Mutating a minibinder against cytidine deaminase

The target is cytidine deaminase from Bacteroidota.

Target sequence: MNRSTLTIDYTETSKNNLGPEDIELLEQAVKAAESAYAPYSQFRVGAAVRLDNGQVLCGNNQENASFPAGICAERSVVFYAHANFPANRILTIAITASPCGVCRQVLLESEKRGGVPIRVLLAAGEQVLIFKSVKDLLPFGFDSF

Starting minibinder: GKYKFNGLEVPETEETDDLLMDVLDKGEVDIEVEDDDYIYIIYARKENGKIIIDVEQYDKEDQ

Here is the predicted structure of the unmutated complex.
């Protein structure tokens, strides 16, 4: 029998306790969810990132009848950010739902590329969960360094 | 597929994929998963502003 333990720190707070930049980012993620294409799950997700140049970019889930061809909200915005702003780093991501395992791995790679932690704002009803790094979203994940 | 967890290779399943958010929703989660060689008992909970995840791995051939 082998045993291991992991501890993750996070902050749970109300939206009203966030700073103005974090409120704006979360609101942009919520707004982005409105135009998601989700006819199969009926579950719309939005995501927004703030880059180190101050820009805010948004994404949402785009489903497909062939499920592997779909893309989640966080991957849509992260890939767009890297393709169009390759010299800039993602500093914060706001997401309106929990990322799946694949999306968490994509976020981890993006953090590794940028060399700085990506703060995560995760909507949870009237509360917001704040993680200091995308690593905290991946209790199970790759540590390729 | 497999996830790495402090030197353990934990099966990639819907339950292990959803573990973090299930704990945040429910306060605690107790799941059992397995691969060909091992059974994994995973207990995760919120406690004092932290999420604590315990994984125990049992060899199937130790019966």
């Amino acid at each position: 029998m082998n045993r291991s333990t992991l501890t993750i720190d996070y902050t749970e707070t109300s939206k009203n306790n966030l700073g103005p930049e974090d409120i704006e980012l979360l609101e942009q993620a919520v707004k982005a969810a409105e135009s998601a294409y989700a006819p199969y799950s009926q579950f719309r997700v939005g995501a927004a990132v703030r880059l180190d140049n101050g820009q805010v970019l948004c994404g949402n889930n785009q489903e497909n009848a062939s499920f592997p061809a779909g893309i989640c909200a966080e991957r849509s915005v992260v890939f767009y950010a890297h393709a169009n702003f390759p010299a800039n780093r993602i500093l914060t991501i706001a997401i309106t739902a929990s990322p799946c395992g694949v999306c968490r791995q994509v976020l981890l790679e993006s953090e590794k590329r940028g060399g700085v932690p990506i703060r995560v704002l995760l909507a949870a009803g009237e509360q917001v969960l704040i993680f200091k790094s995308v690593k905290d979203l991946l209790p199970f994940g790759f540590d390729s360094f | 597929g497999k996830y790495k967890f402090n030197g353990l290779e934990v099966p990639e399943t819907e339950e292990t994929d959803d573990l973090l958010m299930d704990v945040l929703d429910k306060g605690e989660v107790d799941i059992e998963v397995e691969d060909d060689d091992y059974i994994y008992i995973i207990y995760a909970r919120k406690e004092n502003g932290k999420i604590i995840i315990d994984v125990e791995q049992y060899d199937k051939e130790d019966q």

Every structure here is a computed model, and every verdict on binding is a prediction drawn from such models rather than a measurement.

1. The first design carries Gly1Asn, at the binder's N-terminus, where the glycine has no lasting contact with the target. The binder with Gly1Asn is predicted to match the starting sequence, which remains the working design. Asparagine finds no steady partner either, so its amide probably has nothing to add to the interface from here.

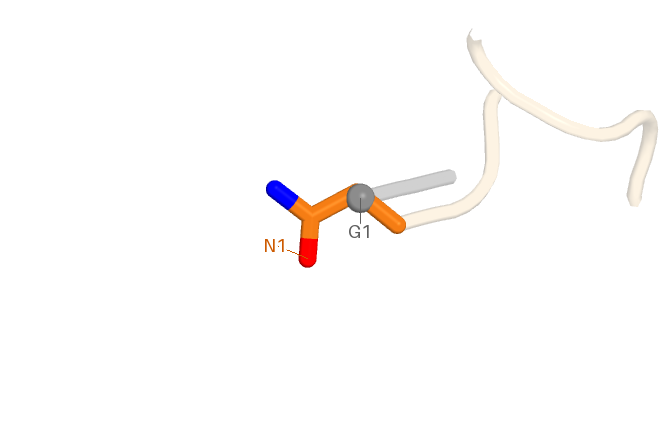
Gly1Asn, with the old residue in gray and the new one in orange; target residues, blue in these close-ups, are too far away to appear here. Throughout, dashed lines are the polar contacts of just the one model drawn; some don't hold up in repeat predictions, and the text doesn't count them.

2. Asp54Glu lengthens an acidic side chain on the binder's fifth strand, which pairs with the target's N-terminal strand through backbone hydrogen bonds. Asp54 itself hydrogen-bonds to target Thr5. Compared with the working design, the mutation is predicted to preserve affinity, and it is not kept. Glu54 rests against Thr5 without the hydrogen bond, which looks like an even trade of one modest interaction for another.

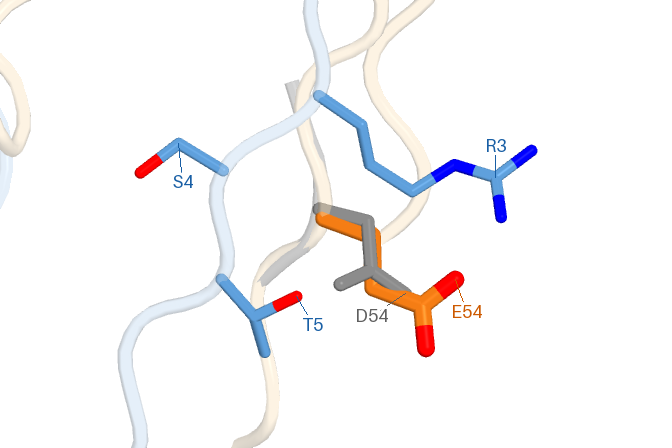
Asp54Glu beside target Arg3, Ser4 and Thr5.

3. Tyr3Val puts a small, beta-branched side chain on the binder's first strand, in place of a ring that lies against target Phe140. What it produces in the model is tighter binding, and this becomes the working design. Val3 still touches Phe140 and also meets target Gly141 and Phe142, while elsewhere binder Asp54 picks up a salt bridge to target Arg3. Valine suits a beta strand, and its compact shape may let this target loop settle closer than tyrosine allows.

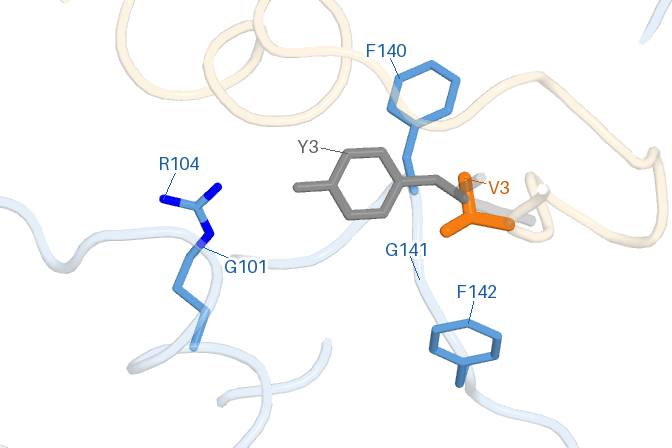
Tyr3Val with target Phe140, Gly141 and Phe142, along with Gly101 and Arg104.

4. Gln57Glu swaps an amide for a carboxylate near the end of the binder's fifth strand. Gln57 pairs backbone to backbone with target Asn2 and has further hydrogen bonding to the same residue. Relative to the working design, the mutation is predicted to give an equivalent binder, so glutamine stays. Glu57 retains those bonds and also sits against Asn2. The two side chains are nearly the same shape and both accept hydrogen bonds, which may be all this neutral partner needs.

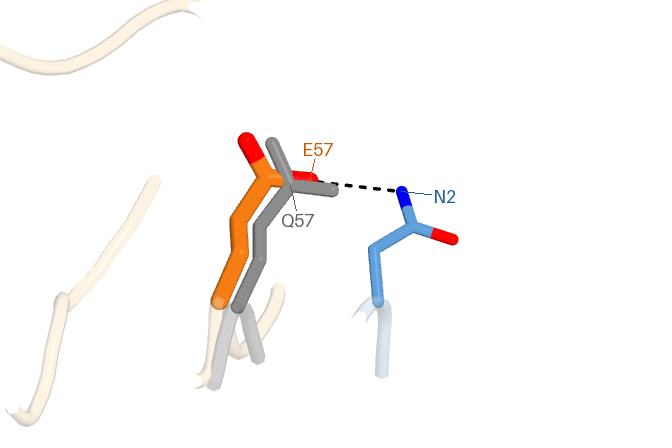
Gln57Glu next to target Asn2.

5. Thr16Val replaces a hydroxyl with a methyl group in the binder's helix, where the threonine leans on target Phe140. For the modelled complex this is an affinity-neutral change, and it is not carried forward. Val16 leans on the same ring. The contact seems to depend on the branched shape these residues share more than on their polarity.

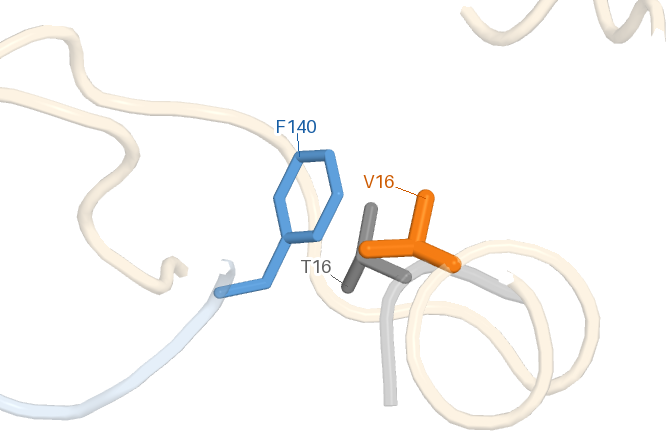
Thr16Val against target Phe140.

6. Further along the binder's helix, Met21Phe puts an aromatic ring where a flexible methionine touches target Ser98. The binder with Met21Phe is predicted to outbind the working design and takes its place, so later designs carry Tyr3Val/Met21Phe. Phe21 keeps the Ser98 contact and also reaches target Pro99, Arg104 and Leu122. A proline ring, a leucine and the long side chain of an arginine all offer good surfaces for a phenyl group, so the likely gain is fuller packing across this patch.

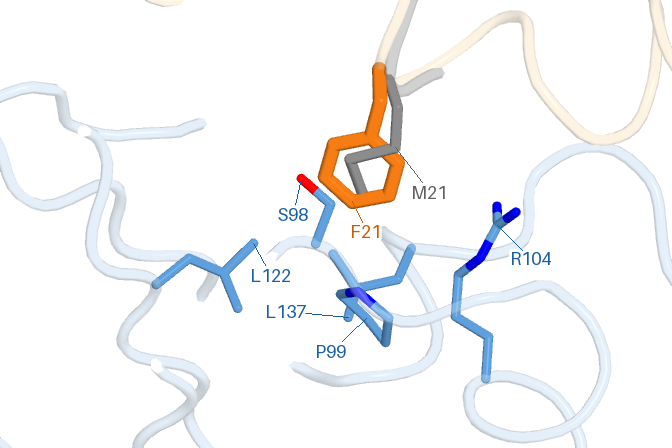
Met21Phe among target Ser98, Pro99, Arg104, Leu122 and Leu137.

7. Lys4Ser shortens a residue on the binder's first strand. In the working design, Lys4 bonds through its backbone to the backbone of target Gly141 and lies against target Asp143. The mutation is expected to leave affinity about where it is, and lysine is retained. Ser4 holds the Gly141 bond but gives up Asp143, suggesting that the lysine's contact there is worth little despite the opposite charges.

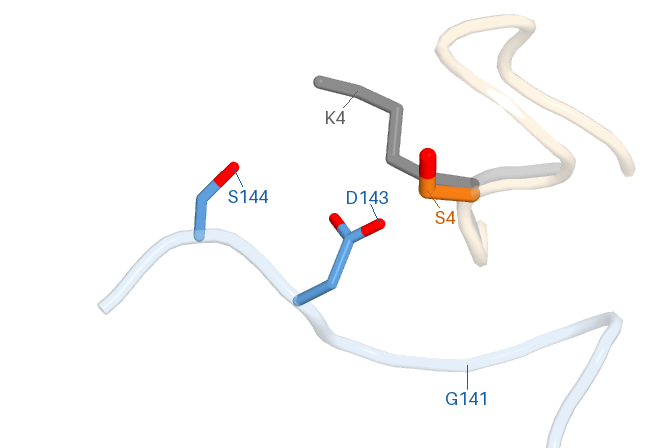
Lys4Ser near target Gly141, Asp143 and Ser144.

8. Asp54Glu comes up again, now on the Tyr3Val/Met21Phe background, where binder Asp54 hydrogen-bonds to target Thr5 and no longer shows the bridge to Arg3. What it produces is essentially unaltered predicted binding, so aspartate stays. This time Glu54 both rests on Thr5 and forms a salt bridge with target Arg3. An added ion pair need not help, since it may only repay the lost hydrogen bond and the cost of taking water away from the charges.

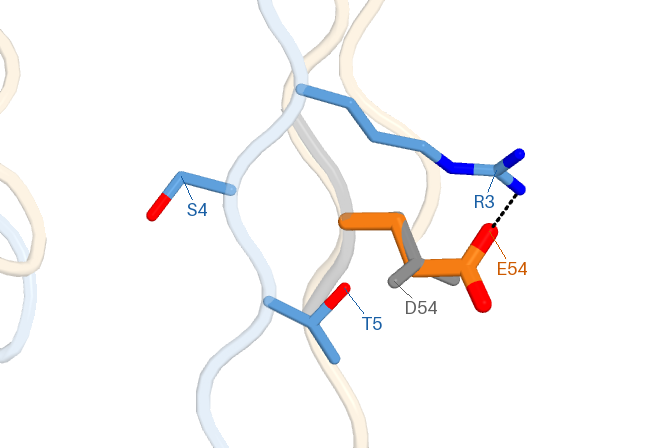
Asp54Glu on the newer background, with target Arg3, Ser4 and Thr5.

9. Lys50Ser removes a positive charge from the start of the binder's fifth strand, where the lysine lies along target Thr7 and forms a salt bridge with target Asp9. Relative to the working design, the result is a comparable binder in the prediction, and it is not adopted. Ser50 hydrogen-bonds to Asp9, so a short, neutral donor can apparently stand in for the charge pair.

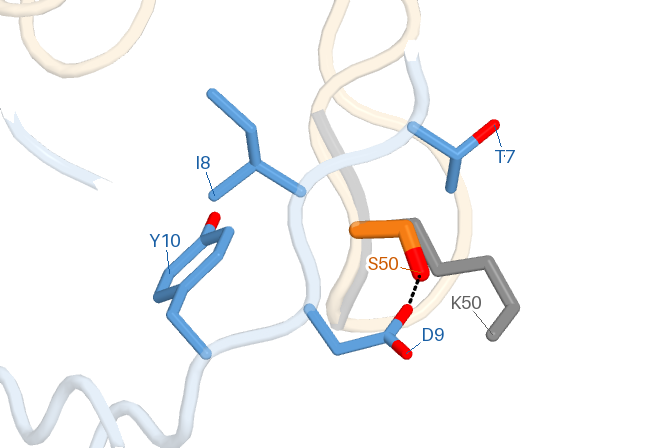
Lys50Ser facing target Thr7, Ile8, Asp9 and Tyr10.

10. Lys4Asn revisits the binder lysine that pairs with the backbone of target Gly141 and touches Asp143. The variant is computed to be affinity-neutral, leaving the working design as it is. Asn4 keeps the backbone bond and exchanges the Asp143 contact for a hydrogen bond to target Ser144. Lysine, serine and asparagine all fare alike here, which points to the backbone as the useful part of this residue.

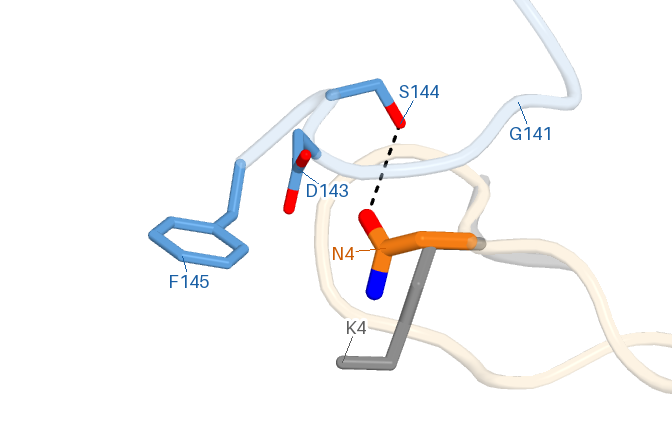
Lys4Asn with target Gly141, Asp143, Ser144 and Phe145.

11. Ile53Val trims one carbon from a side chain in the middle of the binder's fifth strand. Ile53 pairs with the backbone of target Leu6 and nestles against target Pro139 and Phe140. The binder with Ile53Val is predicted to underperform the working design by a wide margin, and the mutation is dropped. Val53 keeps the strand pairing and Phe140 but no longer reaches Pro139, and binder Gln57 loses its packing against target Asn2. The shorter side chain probably leaves a gap where the paired strands meet the target's loop.

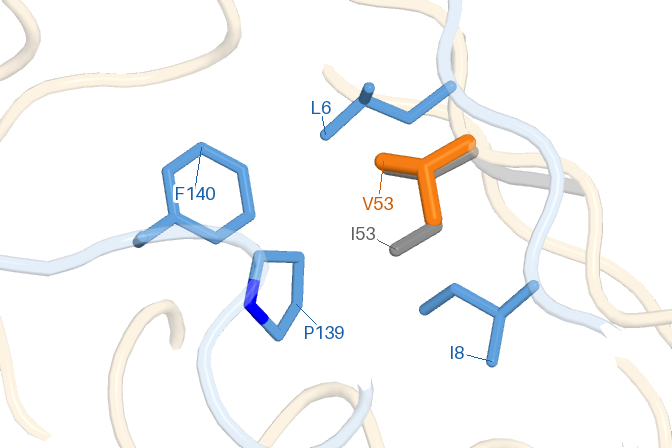
Ile53Val among target Leu6, Ile8, Pro139 and Phe140.

12. Ile53Leu keeps the size of that same binder residue but moves the branch point of the side chain that touches target Pro139 and Phe140. Compared with the working design, it is predicted to reduce affinity sharply, so isoleucine stays. Leu53 still pairs with target Leu6 and touches Pro139, but it now meets target Ile8 and lets go of Phe140. Taken with the valine result, this suggests that hydrophobicity alone is insufficient: of the three residues, only isoleucine covers Pro139 and Phe140 together.

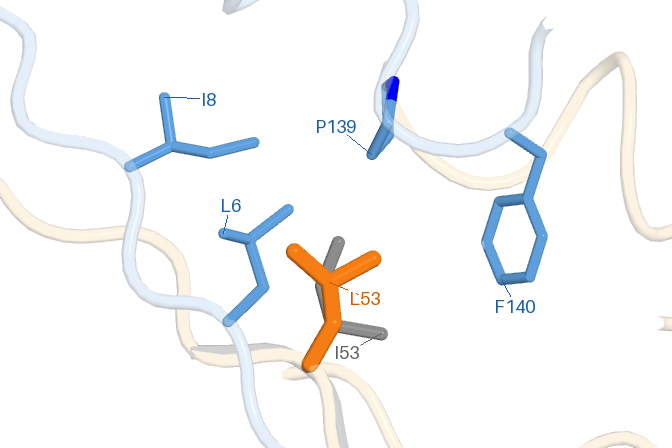
Ile53Leu among target Leu6, Ile8, Pro139 and Phe140.

13. Lys50Arg offers a different cation at the binder position that contacts target Thr7 and bridges to Asp9. What it produces in the model is much the same binding, and lysine remains. Arg50 reproduces both interactions. Since serine does about as well, this site seems content with quite different polar partners for Asp9.

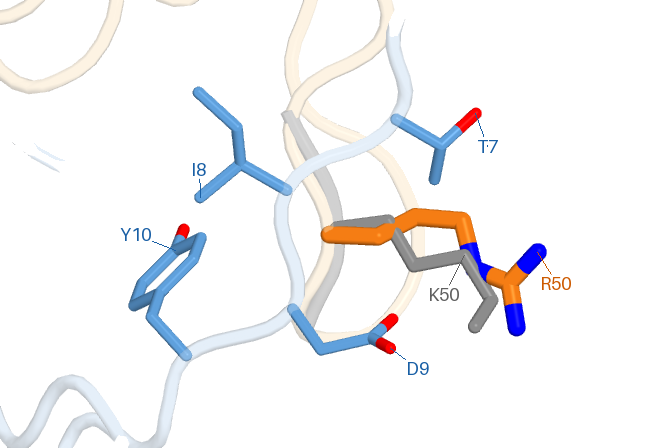
Lys50Arg facing target Thr7, Ile8, Asp9 and Tyr10.

14. Val3Leu enlarges the binder residue that sits against target Phe140, Gly141 and Phe142. Relative to the working design, it makes for a poorer predicted binder, and valine is kept. Leu3 touches the same target residues, so the contacts do not explain the drop. Valine comes out ahead of both leucine and tyrosine, perhaps because this strand position prefers a small, beta-branched side chain.

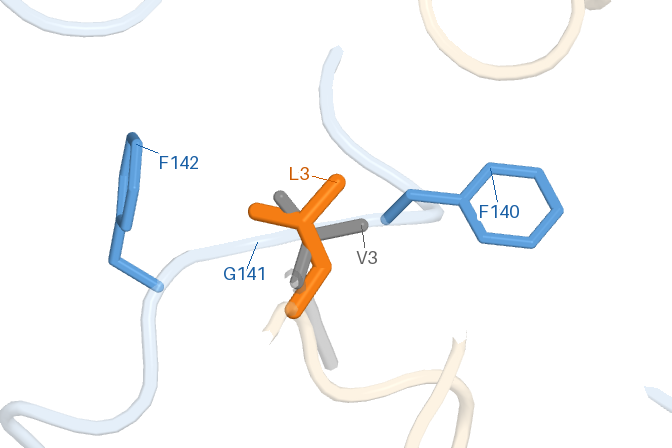
Val3Leu against target Phe140, Gly141 and Phe142.

15. Leu19Arg brings a long, charged side chain into the binder's helix, where the leucine presses on target Phe140. For the modelled complex this is a strongly affinity-reducing change, and it is discarded. Arg19 makes no lasting contact with the target, and the effects spread. Binder Val3 and Lys4 lose their respective packing and backbone bond with target Gly141, and binder Phe5 comes off target Pro139. New contacts from binder Leu8 to target Ser4, and from binder Leu20 to target Pro139 and Phe140, do not compensate. The charge likely disrupts the nonpolar pocket around Phe140 and shifts how that loop sits.

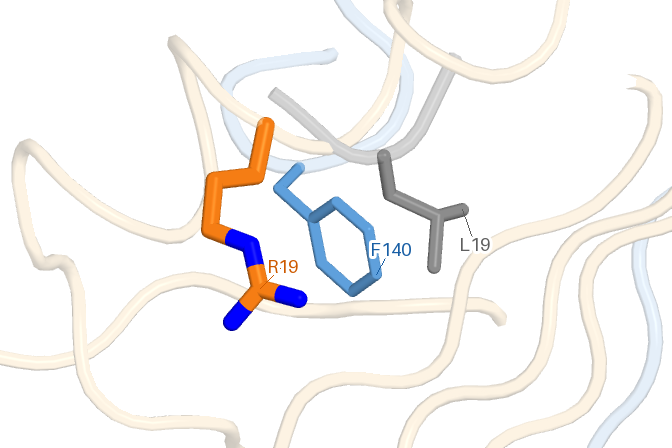
Leu19Arg beside target Phe140.

16. Ile51Phe places a ring on the binder's fifth strand, where the isoleucine pairs with the backbone of target Ile8 and touches target Tyr10. The binder with Ile51Phe is predicted to fall far short of the working design, so isoleucine stays. Phe51 keeps those interactions and adds packing against target Ile8 and Phe131. Elsewhere, however, binder Phe5, Glu12 and Leu24 lose touch with target Thr5, Phe142 and Tyr10, respectively. The bulkier ring may act as a wedge, gaining local contacts at the expense of the wider fit.

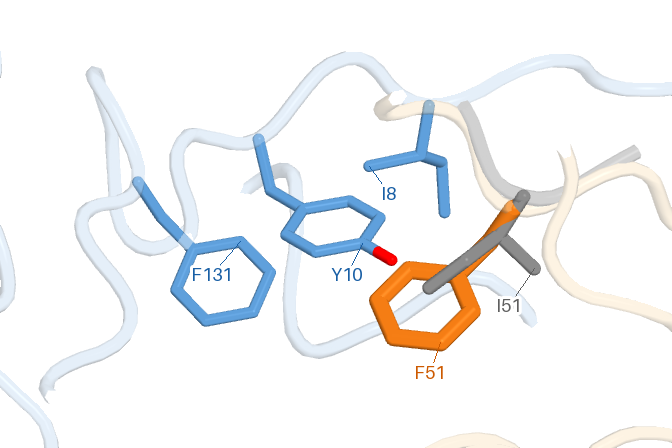
Ile51Phe with target Ile8, Tyr10 and Phe131.

17. Lys46Ile puts a hydrophobic residue on the binder's fourth strand, where the lysine only grazes target Tyr10 and Glu12. Compared with the working design, it is predicted to preserve affinity, and it is not taken up. Ile46 just brushes Tyr10. Binder Ile51 gains packing against target Ile8, while binder Gly49 loses its backbone bond to target Tyr10. These shifts may cancel, and position 46 itself is probably too peripheral to matter much.

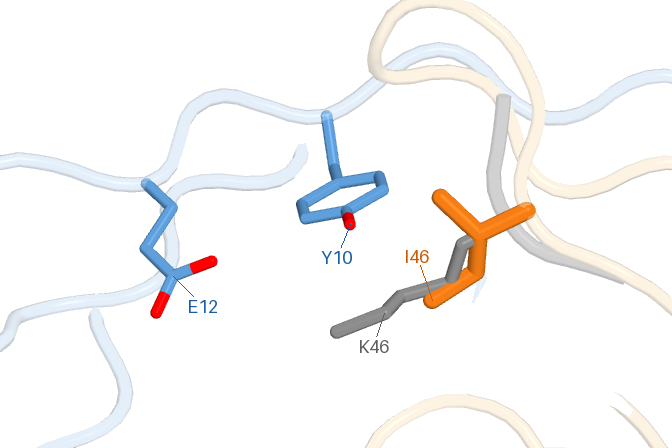
Lys46Ile near target Tyr10 and Glu12.

The best design overall is Tyr3Val/Met21Phe. It is predicted to bind far better than the starting minibinder, and its interface is modelled with confidence.

Final sequence: GKVKFNGLEVPETEETDDLLFDVLDKGEVDIEVEDDDYIYIIYARKENGKIIIDVEQYDKEDQ

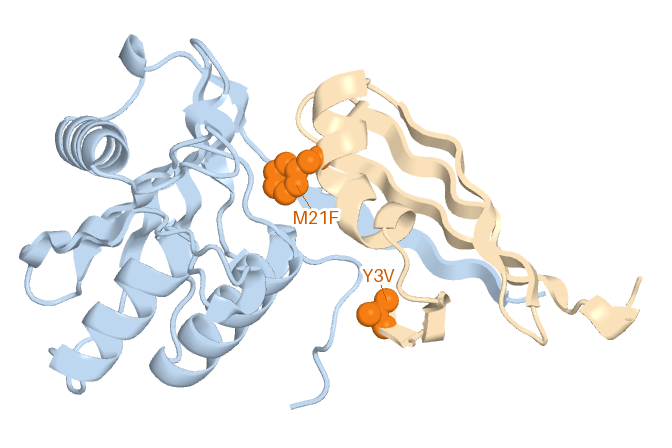
The whole final complex, with the target in pale blue, the binder in pale orange and the Tyr3Val/Met21Phe side chains as orange spheres.

Against this target, the predictions favor a binder that pairs with the N-terminal strand and builds a largely nonpolar pocket around Phe140. The pairing runs through the backbones of binder Gly49, Ile51, Ile53, Val55 and Gln57, opposite target Tyr10, Ile8, Leu6, Ser4 and Asn2. The pocket comes from binder Val3, Phe5, Val10, Thr16, Leu19, Ile42, Ile53 and Val55, with the backbone of binder Lys4 holding the neighboring target Gly141. Several of these positions are never mutated, so their roles rest on modelled contacts alone.

Among the binder side chains compared, the models prefer a compact valine at 3, a nonpolar leucine at 19, isoleucine at both 51 and 53, and a phenylalanine at 21 to cover the target patch around Pro99 and Leu122. They tolerate the polar swaps tried at binder positions 4, 50, 54 and 57, as well as valine at 16, without rewarding any of them. They argue against a larger residue at 3 and, most strongly, against arginine at 19 in the Phe140 pocket, aromatic bulk at 51, and even a conservative change of shape at 53.